Mutations in an antibody Fv directed at fluoroacetyl-CoA thioesterase

The target is fluoroacetyl-CoA thioesterase from Actinomycetes: MKVQPGLSAEFRVEVGATDTAVAVGSGDVAVLATPRVVALAEHATVLALRGRLSSAQTSVGIEVSVRHRRPSPPGTVLTVAARLAEVDGPRLAFRVVVHDGDLPVADGTIRRTIVDRASFLARAGER

The starting Fv, with its heavy (HC) and light (LC) chains each numbered sequentially, is: VH: QVQLVQSGAEVKKPGASVKVSCKAFGYTFTDYLIHWVRQAPGQGLEWVGWINPDNGNTNYAQKFQGRVTMTRDTSISTAYMELSRLRSDDTAVYYCARGDVFTHTIDIWGQGTMVTVSS VL: DIQMTQSPSSVSASVGDRVTIACRASESIYSELNWYQQRPGKAPQLLIYAASSLQSGVPSRFSGSGSGTDFTLTINSLQPEDFATYYCQQNWDSDLTFGGGTKLEIK

Backbone model:
Amino acid sequence: MKVQPGLSAEFRVEVGATDTAVAVGSGDVAVLATPRVVALAEHATVLALRGRLSSAQTSVGIEVSVRHRRPSPPGTVLTVAARLAEVDGPRLAFRVVVHDGDLPVADGTIRRTIVDRASFLARAGER
Amino acid sequence: QVQLVQSGAEVKKPGASVKVSCKAFGYTFTDYLIHWVRQAPGQGLEWVGWINPDNGNTNYAQKFQGRVTMTRDTSISTAYMELSRLRSDDTAVYYCARGDVFTHTIDIWGQGTMVTVSS
Amino acid sequence: DIQMTQSPSSVSASVGDRVTIACRASESIYSELNWYQQRPGKAPQLLIYAASSLQSGVPSRFSGSGSGTDFTLTINSLQPEDFATYYCQQNWDSDLTFGGGTKLEIK
């Protein structure tokens, strides 16, 4: 399997009560929290790599820049998509978008890096 | 001032190759992609591909696979596009253009290089 | 490849008119659409990115709208310098594609 520009994924999700700013502590209103938008966007980048890494590999997020343009109350069904825009060795650059039908909700960029799973976990246990 | 400056017009015979250069000014050359886009006389825009000057990676439109080579020399902030086995329908203005690494949005264009292929 | 279809192929209009140009993608490109202006004998210039975001230095009479497959460029109160050819371009797919162009001519 090859990791190359053009890999993409899309999924749909319904905003739940536990996804709101008030529920996650990132604000005091009952609309989709910006941290949850980031999590959804990262999930799309993971899906875009599904089946493209060996069992010894994984990828980790290293940089996120997301603009959250529109509030989404609970019950909103979102489409979340990611596209791999560039590959530089183990470093991956993604474009991400979040839509409510035809309405843009969020967009941004995410960097991930491919790592050896065992080595990465070993280093995370060190000081 | 951000600017891309291209080499001069070329006249070639069918079967030859052409190499067009594109020199960048006013920004960090390795931070952006360089796209190549062509326009045949009286026709629309056609994307040829891009090069990432930072690492030399390329992505070519399927139509040009096997005939196009994009390179760069980071020491002089210059990108190159070479098109081989030219035919008359390769006659076009060839533009280089700067694009964002993530979105591939093209924001700055060179002045264009006319390549004429005639026997 | 994602096919981009522009309509109309040409339009005649007068200074001060409002002009609308359409662009359709063969499959969803979300909001990943750019608009370019090309004056005769000149290189293209970016007008609109991400479907509706105005590029720095572009007059506010230009606006973009749409998402998914259907997109529109609108020019309010047409000026003499706006007579040019306009191209849409999708940047979602790894192979970038342009619309066929719309030539805006003075009536």

All structures and binding changes described here are computational predictions, not measurements.

The first variant combines HC Phe102 to Gln with LC Trp92 to Lys. The phenylalanine rests against target Ala93, Thr109 and Arg111, the tryptophan covers target Ala81, Ala82, Arg83 and Val97, and both backbones hydrogen-bond to Arg83. The pair leaves the Fv a much weaker predicted binder. No reliable pose emerges. Losing aromatic packing is a plausible cause, but the two effects cannot be separated.

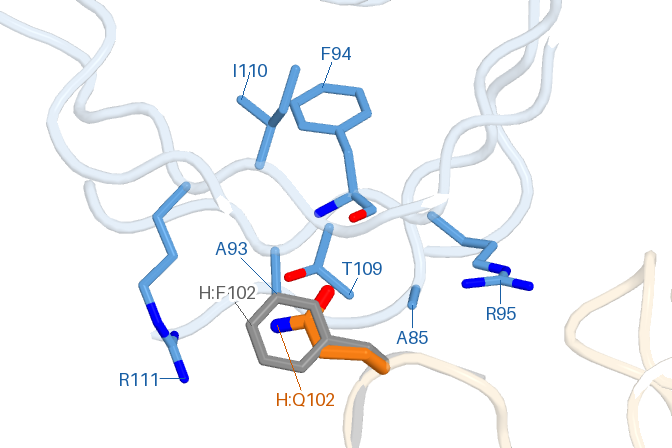
HC Phe102 to Gln is overlaid on the parent pose, with the old side chain gray, the new one orange, and target residues including Ala93, Thr109 and Arg111 blue. In every panel, a dashed line is a polar contact in that particular model; some don't hold up in repeat predictions, and the text doesn't count them.

Two changes are made to the parent sequence: HC Phe102 to His and LC Ser31 to Asp, the latter replacing a hydrogen-bond partner of target His99. The predicted outcome for binding is a steep decline. The Fv cannot be placed with confidence, and either the more polar ring or the added charge could be responsible.

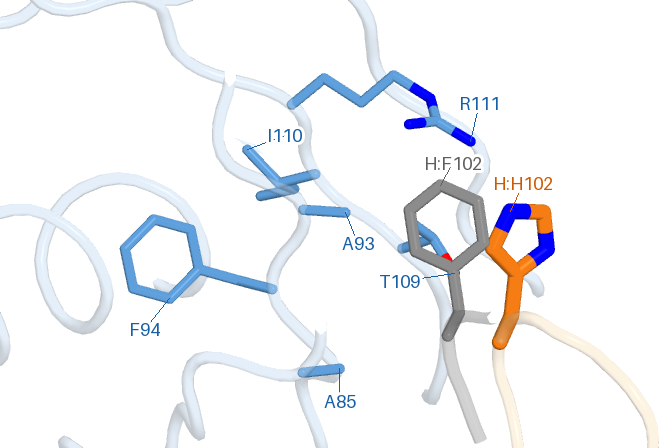
HC Phe102 to His is shown with target Ala93, Thr109 and Arg111.

LC Ser31 to Tyr, applied alone at this contact with target His99, yields a far looser binder in the model. With no dependable pose to inspect, one inference is that a bulky ring does not fit where serine does.

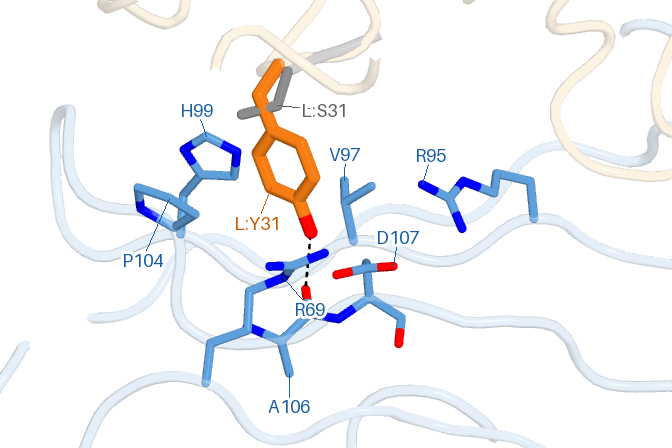
LC Ser31 to Tyr is shown with target Val97, His99 and Pro104.

HC Phe102 to Asn replaces the ring lying against target Ala93, Thr109 and Arg111 with a short amide. It leaves the Fv a much weaker predicted binder, without a settled pose. As a single mutation, it suggests that this patch needs nonpolar contact.

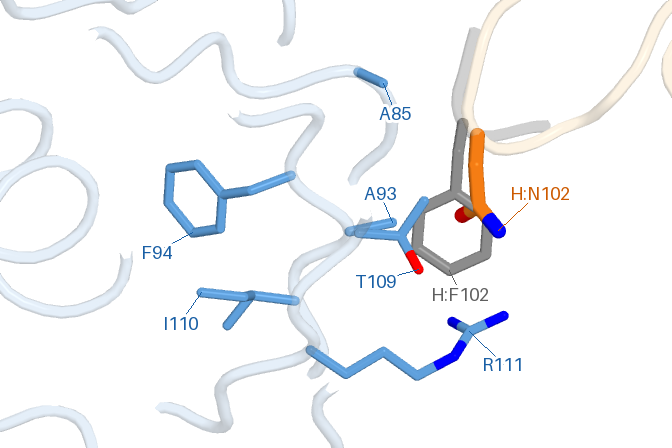
HC Phe102 to Asn is overlaid on the parent pose near target Ala93, Thr109 and Arg111.

A change is made in CDR-L3: LC Asp93 to Asn, at a residue that only grazes target Arg83. The computed outcome for binding is an improvement, and the mutation joins the parent sequence. Asparagine makes the same marginal contact, so the contacts do not explain the gain.

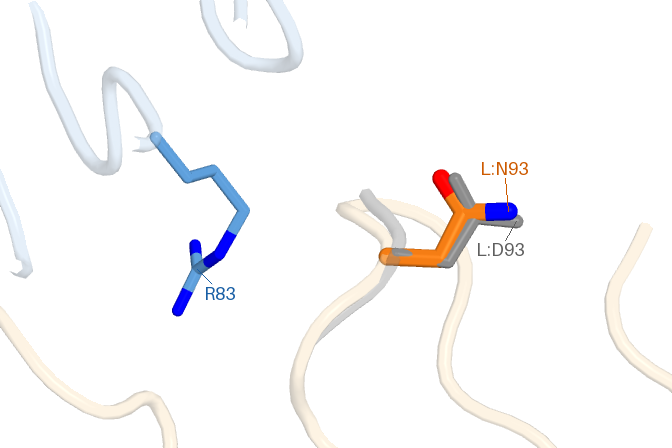
LC Asp93 to Asn is shown with target Arg83.

HC Phe102 to Arg, applied at the contact with target Ala93, Thr109 and Arg111, is predicted to yield a far looser binder. No trustworthy pose results. A positive charge is probably poorly tolerated in a packing site so close to target Arg111.

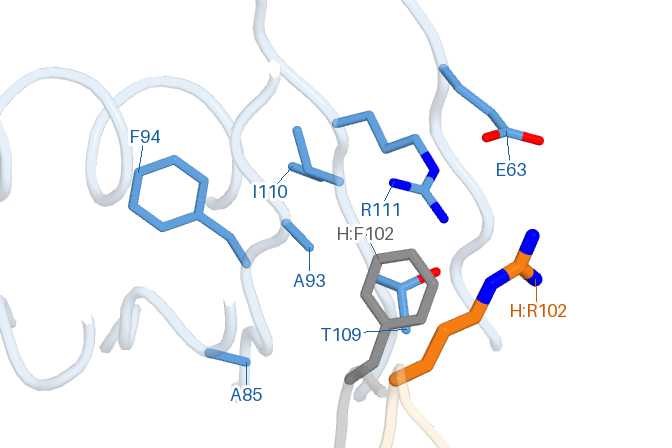
HC Phe102 to Arg is overlaid on the parent pose near target Glu63, Ala93, Thr109 and Arg111.

HC Phe102 to Ile exchanges the same ring for a branched aliphatic side chain. It leaves the Fv a stronger predicted binder and is carried forward. Isoleucine keeps the backbone hydrogen bond to target Arg83 and sits against target Arg95 and Thr109. Relative to the parent sequence, hydrogen bonds form from HC Asn57 to target Glu86 and from HC His104 to target Arg83, while HC Asn55 loses its bond to target Asp88. The site appears to need hydrophobic character but not an aromatic ring.

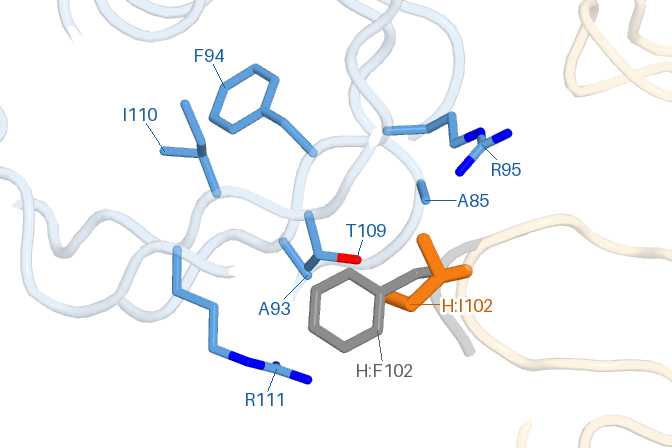
HC Phe102 to Ile is shown with target Ala93, Arg95, Thr109 and Arg111.

A change is made in CDR-H2: HC Asn55 to Asp, replacing an amide that hydrogen-bonds to target Glu86. The predicted outcome for binding is a decline. Aspartate only brushes target Val87. HC Ile102 gains contact with target Ala85, but Glu86 loses packing from HC Asn52 and a bond from HC Asn57, and the bond between HC His104 and target Arg83 disappears. A carboxylate, lacking the amide's donor group, likely suits the acidic target residues Glu86 and Asp88 poorly.

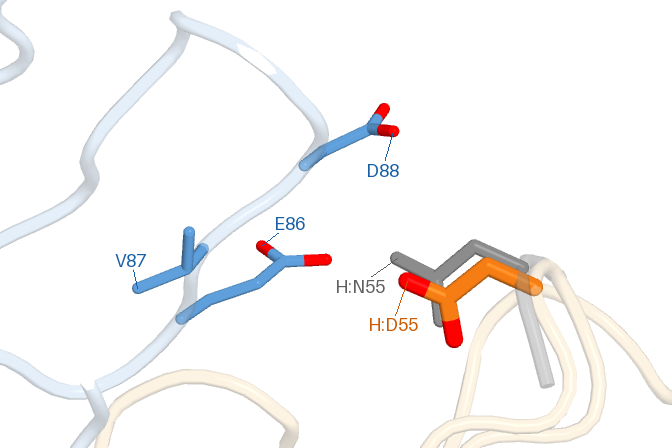
HC Asn55 to Asp is shown with target Glu86, Val87 and Asp88.

LC Trp92 to Pro, applied to the residue spanning target Ala81, Ala82, Arg83 and Val97, yields a much looser binder in the model. Its placement is uncertain. Proline removes a broad packing surface and may also distort the backbone that bonds to target Arg83.

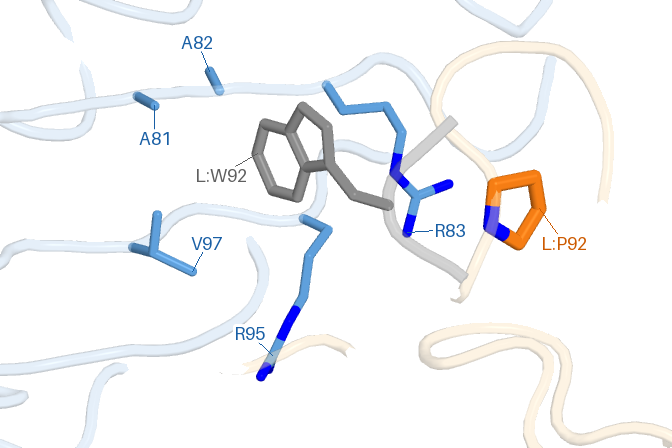
LC Trp92 to Pro is overlaid on the parent pose near target Ala81, Ala82, Arg83 and Val97.

The next variant pairs HC Ile102 to Met with HC His104 to Glu. The isoleucine contacts target Arg95 and Thr109, and the histidine hydrogen-bonds to target Arg83 and the Ala85 backbone. Together the mutations leave the Fv a much weaker predicted binder, with no well-defined pose. Methionine's flexibility or the replacement of a ring by an acid could contribute, but neither is tested alone.

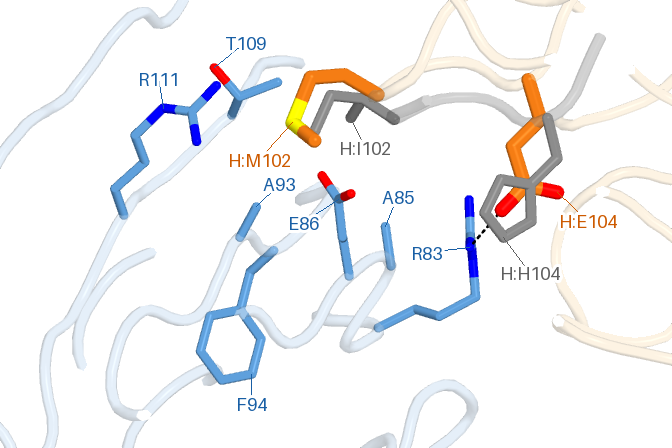
HC Ile102 to Met and HC His104 to Glu are shown with target Arg83, Ala85, Glu86 and Thr109.

A change is made to the parent sequence: HC Asn55 to Ser, shortening the side chain that bonds to target Glu86. The computed outcome for binding is a large decline. Serine scarcely reaches target Asp88, and Glu86 again loses packing from HC Asn52 and the bond from HC Asn57. Since a neutral replacement also fares badly, asparagine's reach and hydrogen bonding probably matter beyond any effect of charge.

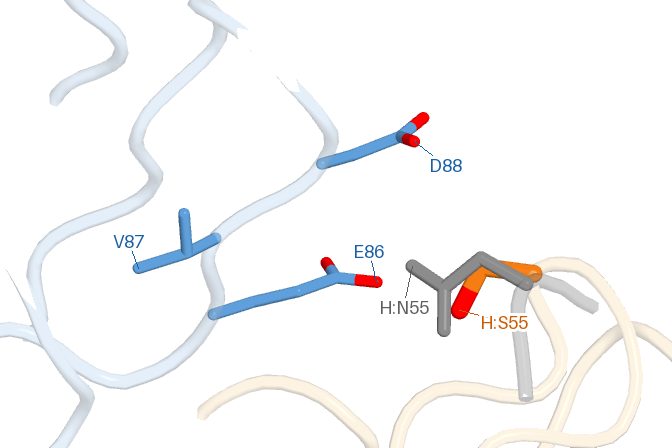
HC Asn55 to Ser is shown with target Glu86, Val87 and Asp88.

LC Tyr30 to Leu alters a CDR-L1 residue that hydrogen-bonds to target Glu10 and lies across target Ala81, Val97 and His99. Applied to the parent sequence, it yields a far looser predicted binder. Leucine makes only glancing contact with target Glu10, Thr79 and Ala81, and LC Trp92 loses its packing against Val97. A new bond from LC Ser94 to the target Pro5 backbone and relief of the like-charge contact between HC Asp54 and target Asp88 do not compensate. Hydrophobicity alone seems insufficient here.

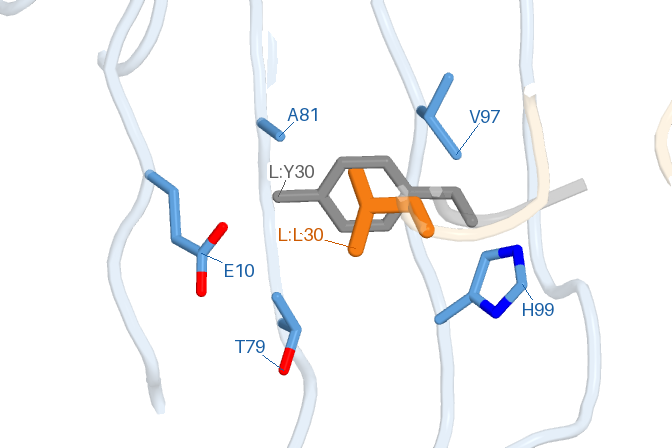
LC Tyr30 to Leu is shown with target Glu10, Ala81, Val97 and His99.

HC His104 to Tyr enlarges the CDR-H3 residue that bonds to target Arg83 and the Ala85 backbone. It leaves the Fv a stronger predicted binder and is retained. Tyrosine keeps the bond to Ala85, gives up the one to Arg83, and packs against both residues. The added surface contact likely outweighs the lost bond.

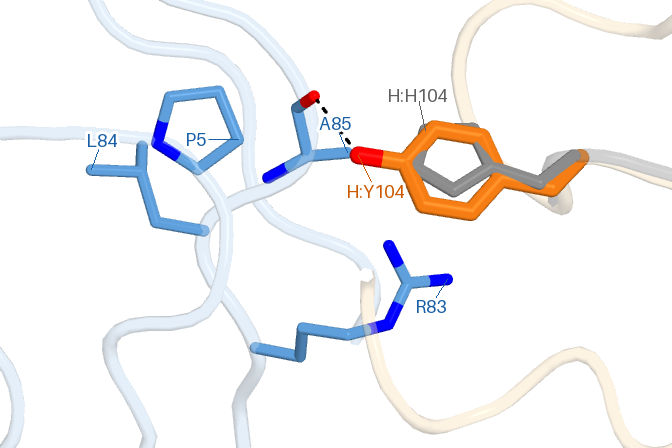
HC His104 to Tyr is shown with target Pro5, Arg83, Leu84 and Ala85.

A change is made in CDR-L1: LC Tyr30 to Thr, at the contact with target Glu10, Ala81, Val97 and His99. The predicted outcome for binding is a sharp decline. Threonine retains only the Val97 contact. HC Ile102, LC Ser31 and LC Glu32 gain packing, but LC Trp92 loses it at target Val97 and LC Ser67 at target Asp102. Taken with the leucine variant, this suggests that the position needs tyrosine's long reach, with a hydroxyl at the end of a ring.

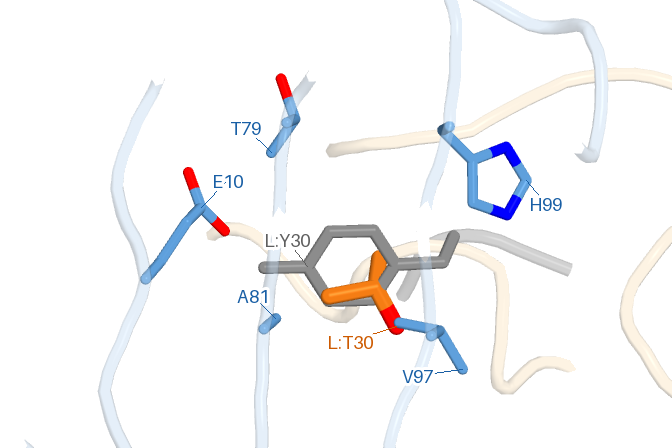
LC Tyr30 to Thr is shown with target Glu10, Ala81, Val97 and His99.

HC Asp54 to Lys is combined with LC Asn91 to Ser. The aspartate lies near the like-charged target Asp88, and the asparagine bonds through its backbone to target Arg83. Applied together, the mutations yield a tighter predicted binder, and both are kept. Lysine forms a salt bridge with target Glu86, while serine preserves the backbone bond. HC Asn55 gains hydrogen bonds to target Asp88 and the Val87 backbone, and LC Ser67 gains one to target His99. Turning repulsion into attraction is a plausible explanation, although neither mutation is isolated.

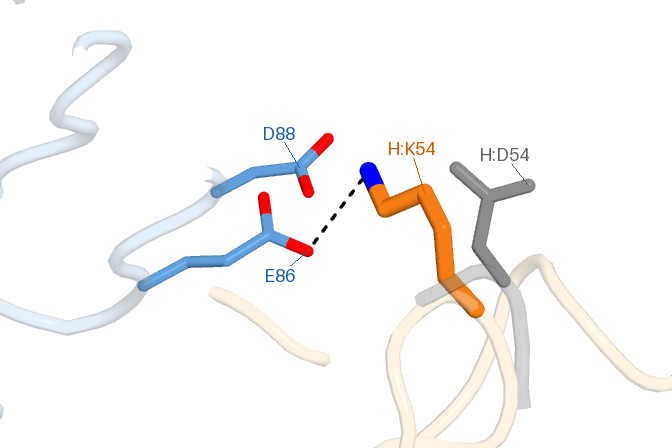
HC Asp54 to Lys is shown with target Glu86 and Asp88.

The best design carries HC Asp54 to Lys, HC Phe102 to Ile, HC His104 to Tyr, LC Asn91 to Ser and LC Asp93 to Asn. Its interface is modelled with confidence, and its predicted binding is far better than that of the starting Fv.

Its sequence is: VH: QVQLVQSGAEVKKPGASVKVSCKAFGYTFTDYLIHWVRQAPGQGLEWVGWINPKNGNTNYAQKFQGRVTMTRDTSISTAYMELSRLRSDDTAVYYCARGDVITYTIDIWGQGTMVTVSS VL: DIQMTQSPSSVSASVGDRVTIACRASESIYSELNWYQQRPGKAPQLLIYAASSLQSGVPSRFSGSGSGTDFTLTINSLQPEDFATYYCQQSWNSDLTFGGGTKLEIK

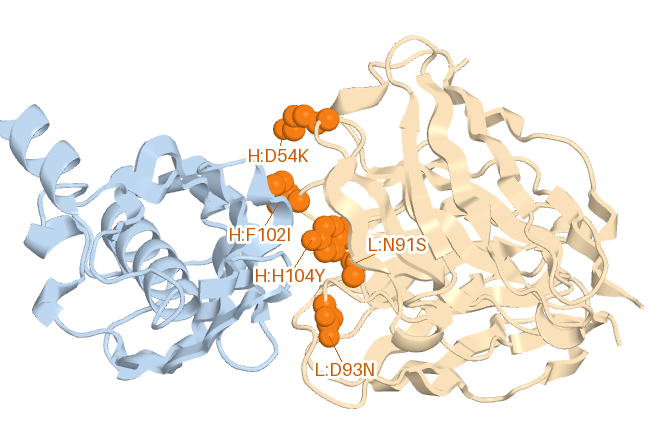
The final complex is shown with the target pale blue, the binder pale orange, and side chains that differ from the start as orange spheres.

The predictions favor a binder that covers the target's strands with hydrophobic and aromatic side chains. These are isoleucine at HC 102 against target Arg95 and Thr109, tyrosine at HC 104 against target Arg83 and Ala85, tryptophan at LC 92 over target Ala81 to Arg83 and Val97, and tyrosine at LC 30 reaching target Glu10. Backbone hydrogen bonds to target Arg83 and a salt bridge from LC Glu32 to target Arg95 accompany this packing. Near target Glu86 and Asp88, the model prefers asparagine at HC 55 and lysine at HC 54, the latter tested only alongside LC Ser91. It also prefers asparagine to aspartate at LC 93. The changes it disfavors are polar or charged side chains at HC 102, aspartate or serine at HC 55, smaller residues at LC 30, a bulky ring at LC 31 and proline at LC 92.